# Shaping a minibinder against a fungal glutaredoxin domain

Our target is a glutaredoxin domain-containing protein from the fungal family Mortierellaceae, and the sequence may cover just one domain.

The target: MGESIKALVERLIRKTVFTFLVNDRPLCENKVMFFGKSYCPHCKNAKSVLAAKGVQYKAYEIDLEAKGAEVQDYLQQKTGLRTVPNIFINTHHLGGNSDLIVAKESGKLDKMLGTKSEL

The starting minibinder, 63 residues long: PSLEDIKKMIENMSISEMQEQFDDIMLMVVAAAEQQGSSKAQQAMLDEFTEHLMKVVRKKKAQ

The two are predicted to dock like this:
């Protein structure tokens, strides 16, 4: 591919928001980009958390993609986080599985997703 | 092209054209961002473009 790794990653992150807006998904204006590995237990947990919120996410499985290692390197440069999962919501970096759990428990996750807290 | 040129270009595109050309548009945006000296400045340009893109899409959908 003639596309740089920077262009690939930034495109993936931003395309989630664009696709969401274009496809008339009225319940949530925010979009999630999920960088993970298909075998990772923390990735499975994070996906379950997102699914429980009814959130649609786009996943890039680093272990299954030819450029996955290079993507992981760029994510480390961009975010300081090399581990998976590595999660972006509405182009903003949330972090990994522990950051997702903390955000869920504090109500920050609902705020970033644009959903109201269920009380 | 400059970031401002790209921003004006998408203002004149239909949503269908933007969907078809999104990957090429992002290549141009990243190339423009790479002209900046710092990583912080590059990220700021990417974020500026993303905000503009969302505004343009929302406006066109409201029409």
């Amino acid at each position: 591919m003639g596309e740089s790794i920077k262009a690939l990653v930034e495109r993936l992150i931003r395309k989630t928001v664009f696709t969401f807006l274009v496809n008339d998904r009225p319940l949530c204006e925010n979009k999630v980009m999920f960088f993970g590995k298909s075998y990772c237990p923390h990735c499975k947990n994070a996906k379950s958390v997102l699914a429980a919120k009814g959130v649609q996410y786009k996943a890039y499985e680093i272990d299954l993609e030819a450029k996955g290692a290079e993507v992981q390197d760029y994510l480390q440069q961009k975010t300081g986080l090399r581990t998976v999962p590595n999660i972006f919501i509405n182009t903003h970096h949330l972090g990994g599985n522990s950051d997702l759990i903390v955000a869920k428990e504090s109500g920050k996750l609902d705020k970033m997703l644009g959903t109201k807290s269920e009380l | 092209p400059s970031l401002e040129d790209i921003k004006k270009m998408i203002e004149n595109m239909s949503i269908s054209e933007m969907q078809e050309q999104f990957d090429d548009i992002m290549l141009m945006v990243v190339a423009a961002a790479e002209q900046q000296g710092s990583s912080k400045a590059q990220q700021a340009m990417l974020d500026e473009f993303t905000e503009h893109l969302m505004k343009v899409v929302r406006k066109k959908k409201a029409q």

The site is largely helical. The target offers a charged stretch running from Glu3 through Lys6, Glu10, Arg11 and Arg14 to Lys15, with Lys78 nearby, and a hydrophobic patch of Val17, Phe18, Leu21 and Val22. The binder meets these with its second and third helices.

Every structure and binding effect we discuss is a computed prediction, not a measurement. Each trial applies one or more swaps to the best design so far, the parent, and only an improvement is carried forward.

## Trial 1: Q43E

Per the model, binding after Q43E moves upward relative to the starting design. On the binder's third helix, Gln43 hydrogen-bonds to the target's Lys78. Glutamate has similar reach but adds a negative charge, turning that link into a salt bridge, which probably explains the gain. The binder's Leu46 also picks up the target's Arg14, while its Phe22 lets go of it. This variant becomes the parent.

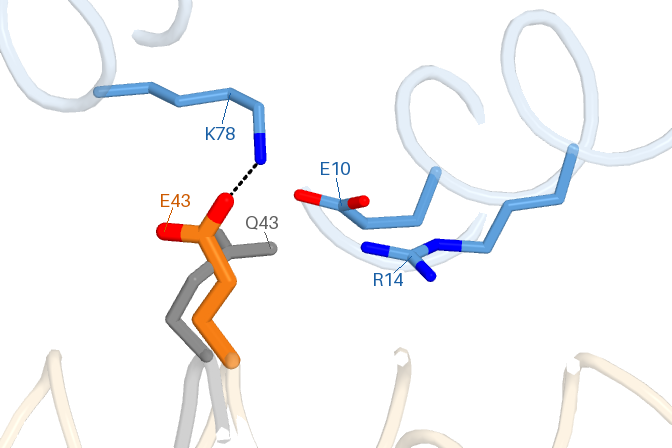
Q43E, with the old side chain in gray, the new one in orange, and the target's Glu10, Arg14 and Lys78 in blue. Each close-up shows one of several predicted models, with close polar atoms joined by dashes; the description keeps to bonds found in a majority of the models.

## Trial 2: L27V

The L27V variant's predicted engagement with the target intensifies. On the second helix, leucine and valine both rest against the target's Glu3. A shorter side chain may fit more comfortably, but the contacts don't show why. We carry Val27 forward alongside Glu43.

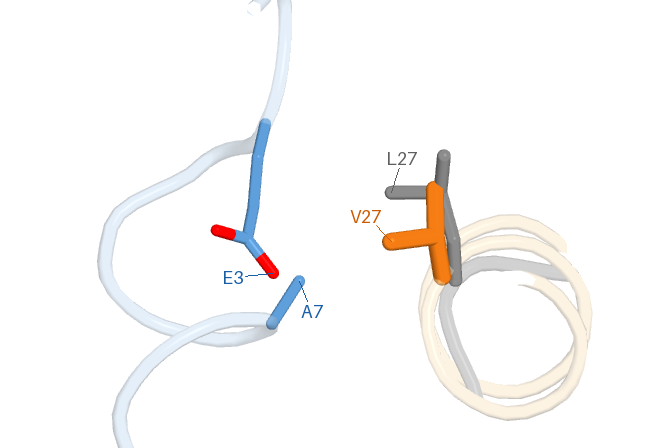
L27V beside the target's Glu3 and Ala7.

## Trial 3: M26Q/V30Y/E34L/Q42R

Next is M26Q/V30Y/E34L/Q42R. Predicted verdict: a large loss. In the parent, Met26 lies against the target's Arg11, Val30 against Lys6 and Ala7, and Glu34 and Gln42 against Lys6. The variant cannot be placed reliably. Crowding and extra positive charge near Lys6 are plausible causes, but we can't separate the swaps.

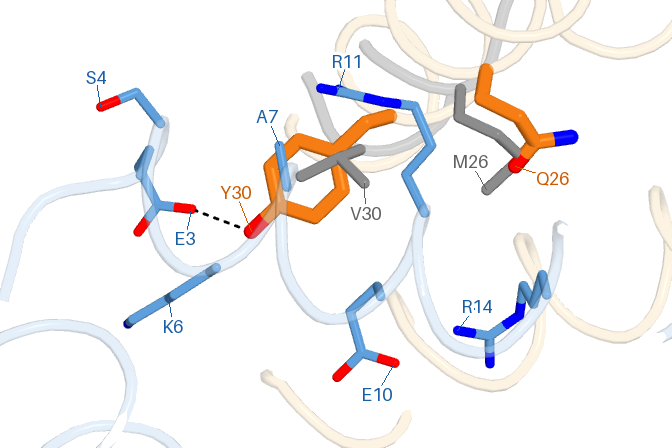
V30Y and M26Q, with target residues including Lys6, Ala7, Glu10 and Arg11.

## Trial 4: D23E

Modelled binding after D23E moves neither up nor down. The binder's Asp23 forms salt bridges with the target's Arg11 and Lys15. The longer glutamate gives these up, still touches Arg11, and approaches the like-charged Glu3. New contacts elsewhere, from the binder's Met26 and Val30 to the target's Glu10, may compensate. The parent stays.

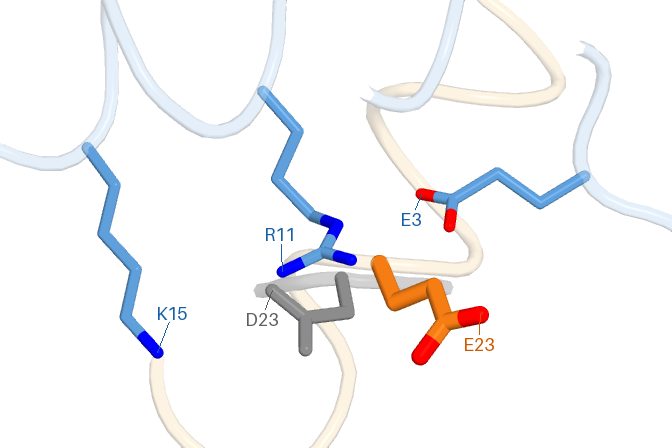
D23E among the target's Glu3, Arg11 and Lys15.

## Trial 5: I15A/F22H/V57M/R58A

The I15A/F22H/V57M/R58A variant's predicted engagement fades sharply. Ala15 only grazes the target's Val22, which Ile15 covers, and His22 lacks phenylalanine's contact with Arg11. On the third helix, Met57 trades the target's Phe18 for Val22, and Ala58 drops Leu21. The binder's Lys61 also loses its hydrogen bond to Leu21's backbone. Thinner coverage of the hydrophobic patch may be the shared cost.

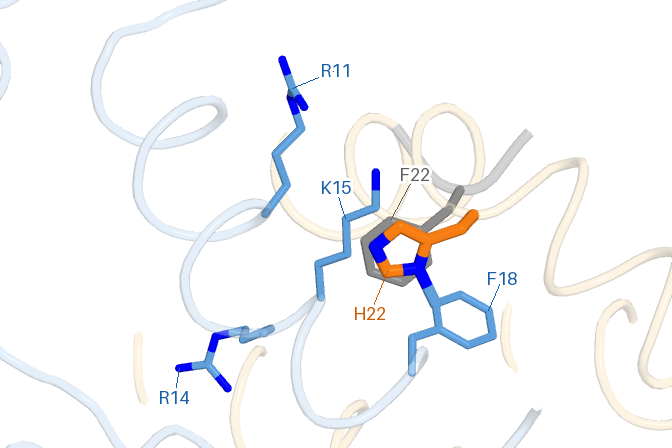
F22H with the target's Arg11, Arg14, Lys15 and Phe18.

## Trial 6: Q19E/A41E/E43Q/M54K

Now take Q19E/A41E/E43Q/M54K. Computed verdict: a loss. Glu19 keeps the target's Phe18 but loses Val22, position 41 stays off the interface, and Lys54 lies against Val17 and Leu21 as methionine does. Gln43 replaces the Lys78 salt bridge with hydrogen bonds to Glu10 and Lys78. That undoes trial 1, making it a reasonable suspect, though the other swaps may contribute.

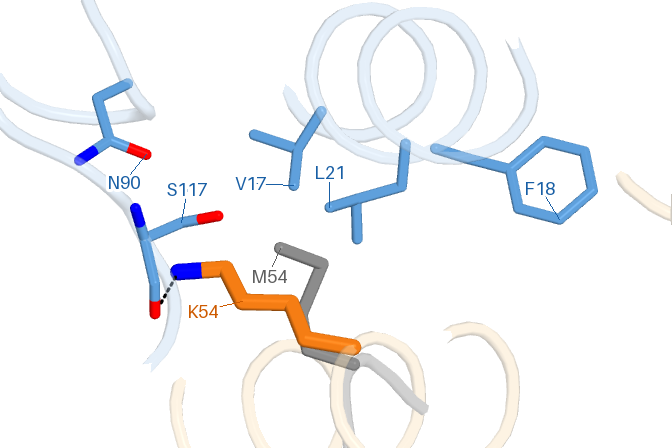
M54K near the target's Val17, Phe18 and Leu21.

## Trial 7: E43I

According to the model, binding after E43I moves downward from the parent. Isoleucine cannot form a salt bridge and only brushes the target's Glu10, Arg14 and Lys78. With glutamine and isoleucine both falling short of glutamate, this position appears to want a negative charge.

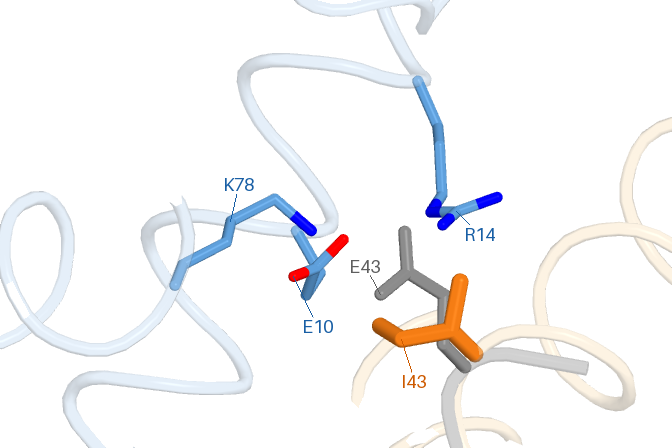
E43I with the target's Glu10, Arg14 and Lys78.

## Trial 8: D47Y

The D47Y variant's engagement is expected to fade greatly. Asp47, on the binder's third helix, forms a salt bridge with the target's Arg14. Tyrosine leans on the target's His92 instead, and the backbone hydrogen bond between the binder's Leu46 and Arg14 disappears. The ring's new contact seems poor compensation for leaving that arginine without its acidic partner.

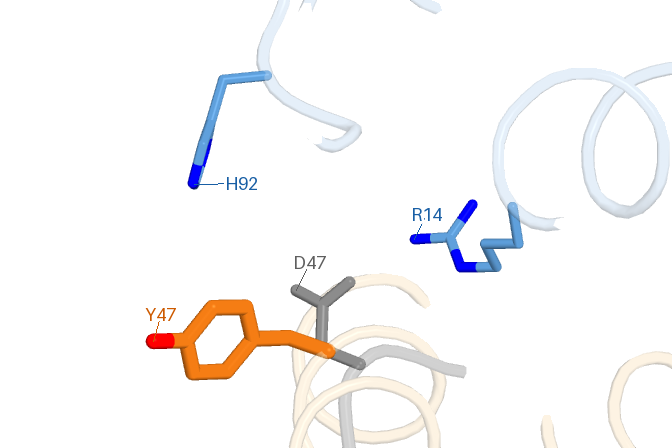
D47Y with the target's Arg14 and His92.

## Trial 9: F22E/L46A/D47A/L53M

Here we have F22E/L46A/D47A/L53M. Predicted verdict: a heavy loss. In the parent, Phe22 and Leu53 touch the target's Phe18, while Leu46 and Asp47 hold Arg14. The variant has no dependable binding arrangement. Disturbing both groups together could explain that, but no single swap can be blamed.

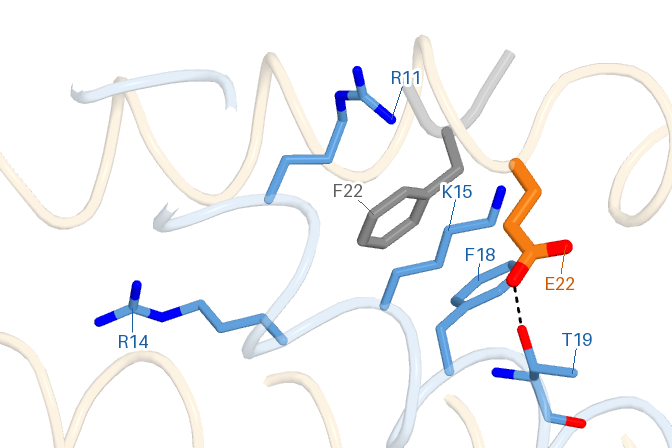
F22E with target residues including Arg11, Arg14, Lys15 and Phe18.

## Trial 10: F22A

Per the model, binding after F22A drops far below the parent's. The Phe22 ring, on the second helix, spans the target's Arg11, Lys15 and Phe18. Alanine leaves only a methyl group, and the complex becomes too uncertain to read. We can infer that the ring is an anchor.

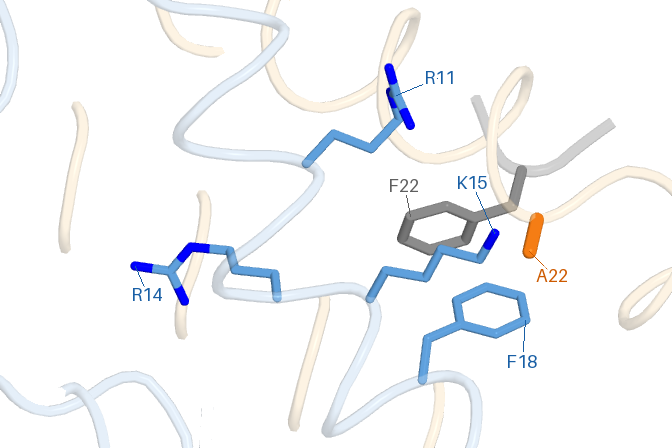
F22A facing the target's Arg11, Arg14, Lys15 and Phe18.

## Trial 11: Q19E/V30F/A32L/R58K

The Q19E/V30F/A32L/R58K variant's predicted engagement weakens greatly. Glu19 and Lys58 keep their predecessors' contacts, and position 32 remains clear of the target. Phe30 keeps the target's Lys6 and Ala7 and adds Glu10, but elsewhere the binder's Phe22 loses Arg11 and its Glu34 loses Lys6. The bulky ring may wedge the helices apart, though this trial doesn't isolate it.

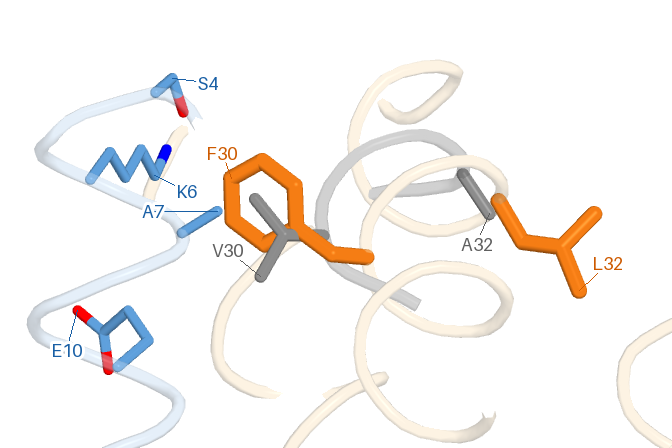
V30F and A32L, with the target's Ser4, Lys6, Ala7 and Glu10.

## Trial 12: T50S

Consider T50S. Modelled verdict: a large loss. On the third helix, serine keeps threonine's hydrogen bond to the target's Arg14 and lacks only a methyl group. Neighbouring contacts shift much as in trial 8, and the binder's Leu46 loses its backbone hydrogen bond to Arg14. Perhaps the methyl steadies the local packing, but the contacts don't fully explain so large an effect.

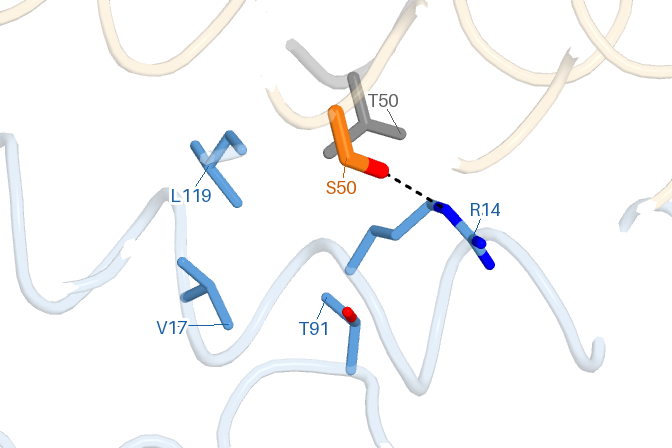
T50S with target residues including Arg14, Val17 and Thr91.

## Trial 13: M54A

Computed binding after M54A stays about level with the parent. The binder's Met54 covers the target's Val17 and Leu21, whereas alanine just skims Leu21. That part of the patch apparently contributes little through this side chain. With no gain, we keep Met54.

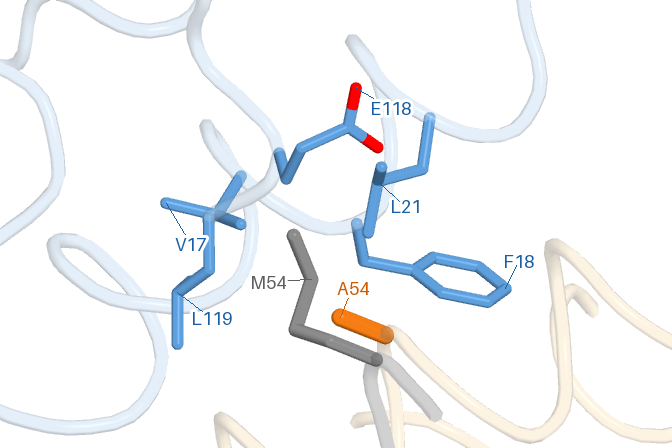
M54A near the target's Val17, Phe18 and Leu21.

## Trial 14: L46W

The L46W variant's predicted engagement falls off steeply. The binder's Leu46 nestles against the target's Glu10 and Arg14. With tryptophan, the model finds no trustworthy placement, suggesting that the double ring is too large for this space.

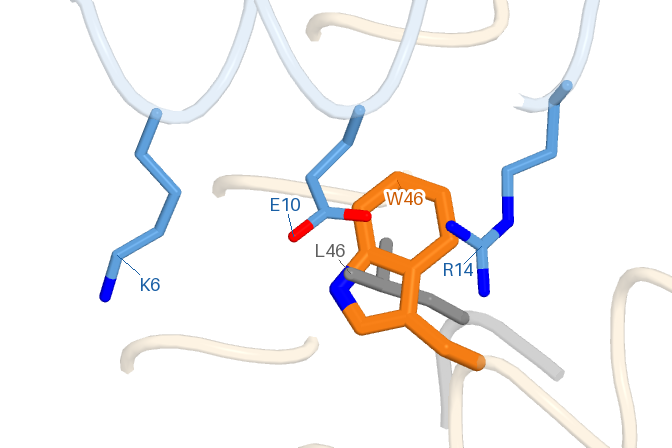
L46W with the target's Lys6, Glu10 and Arg14.

## Trial 15: F22M

On to F22M. Predicted verdict: a large loss. Methionine still reaches the target's Lys15 and Phe18 but misses Arg11. Since this flexible side chain fares badly, as alanine does, being hydrophobic seems insufficient. The position probably needs phenylalanine's broad, flat face.

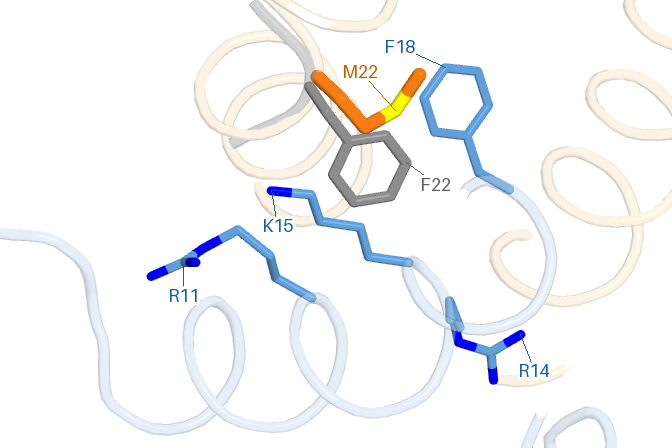
F22M against the target's Arg11, Arg14, Lys15 and Phe18.

## Trial 16: L53M

In the model, binding after L53M moves neither up nor down. At this third-helix position, methionine touches the target's Phe18 just as leucine does, so either seems adequate. That makes L53M an unlikely main cause of the loss in trial 9. Leu53 stays.

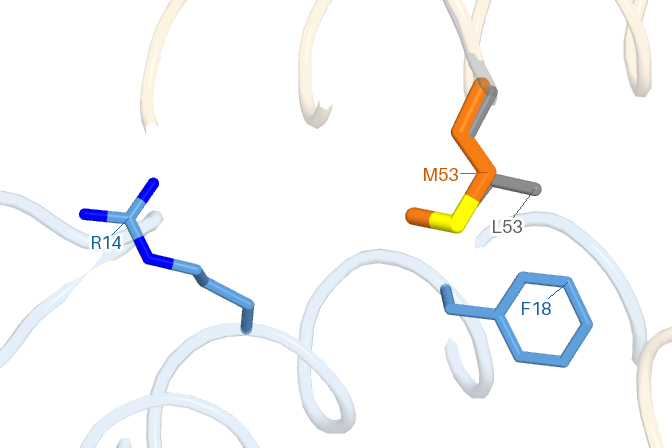
L53M beside the target's Arg14 and Phe18.

## Trial 17: Q19E/V27L/E43Q/M54A

The Q19E/V27L/E43Q/M54A variant's engagement is predicted to fade. Glu19 loses the target's Val22, Leu27 still touches Glu3, Gln43 reduces the Lys78 salt bridge to a hydrogen bond, and Ala54 scarcely reaches Leu21. M54A is neutral alone, so reversing the gains of trials 1 and 2 is the likeliest explanation, though Q19E could contribute.

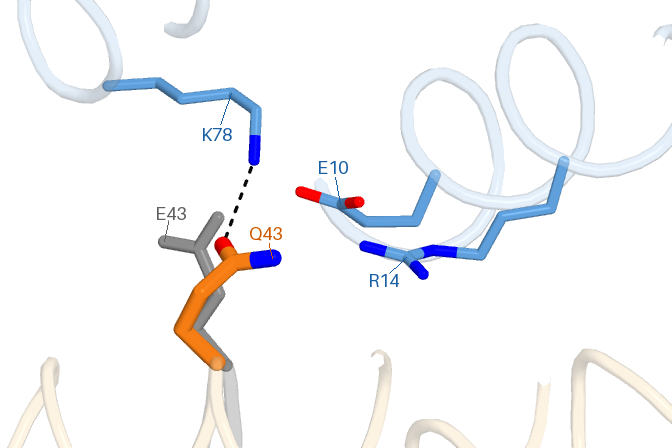
E43Q with the target's Glu10, Arg14 and Lys78.

## Trial 18: I6P/D23E/S39K/M54E

Now for I6P/D23E/S39K/M54E. Computed verdict: a gain. Position 6, in the first helix, stays away from the target. Glu23 again trades its salt bridges for a place near the target's Glu3 and Arg11, and Glu54 keeps methionine's contacts with Val17 and Leu21.

Where Ser39 makes no lasting contact, Lys39 reaches from the third helix to lie along the target's Lys78 and hydrogen-bond to the backbone of Gln77 and Lys78. That is an appealing explanation, especially as D23E is neutral alone, but S39K is never tested by itself. All four swaps enter the new parent.

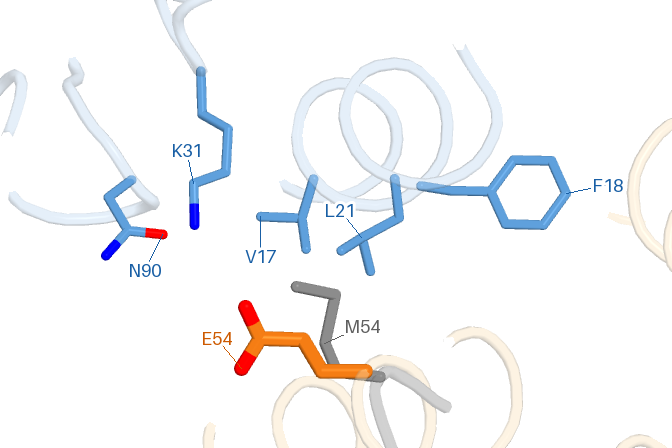
M54E with target residues including Val17, Phe18, Leu21 and Lys31.

## Trial 19: V30Y

Per the model, binding after V30Y moves far downward from the new parent. On the second helix, Val30 fits against the target's Lys6, Ala7 and Glu10. Tyrosine loses Lys6, as do the binder's Glu34 and Gln42. Trials 3 and 11 also put a ring here and lose heavily, so the space probably suits a compact side chain.

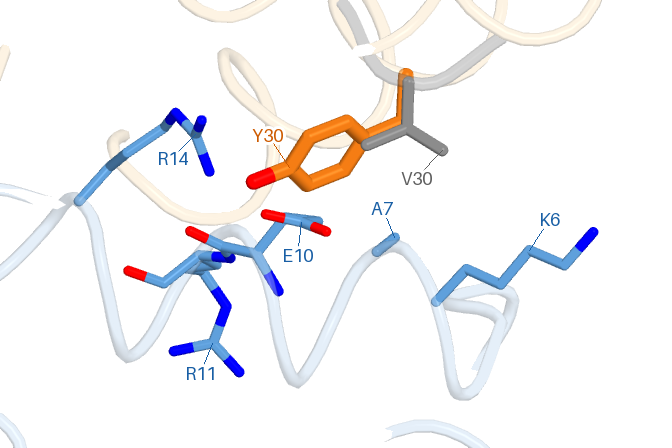
V30Y with target residues including Lys6, Ala7 and Glu10.

## What this target wants from a binder

The best design comes from trial 18 and carries I6P/D23E/L27V/S39K/Q43E/M54E. Its interface is modelled with confidence, and its predicted binding is far better than the starting design's.

Its sequence: PSLEDPKKMIENMSISEMQEQFEDIMVMVVAAAEQQGSKKAQEAMLDEFTEHLEKVVRKKKAQ

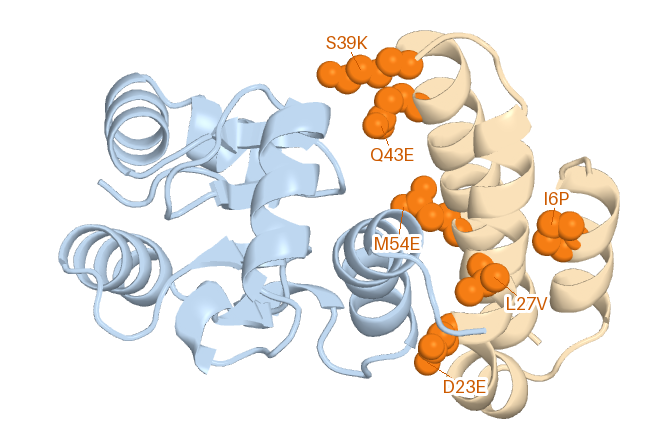
The final complex, with the target in pale blue, the binder in pale orange, and side chains that differ from the start as orange spheres.

On the binder's second helix, the predictions favor phenylalanine at position 22, spread across the target's Arg11, Arg14, Lys15 and Phe18. They also favor compact valines at 27 and 30, facing the stretch from Glu3 to Glu10.

On the third helix, they favor a set of partners for the target's Arg14: leucine at 46, aspartate at 47 and threonine at 50. Glutamate at 43 completes the set, forming salt bridges with both Arg14 and Lys78 in the final model. Lysine at 39 may add a useful hold on the target's backbone.

There is more freedom at binder position 23, which takes either acid, at 53, which takes leucine or methionine, and at 54, which tolerates alanine. The predictions advise against aromatic bulk at 30, 46 or 47, replacing the ring at 22, removing the charge at 43, and trimming Thr50 to serine.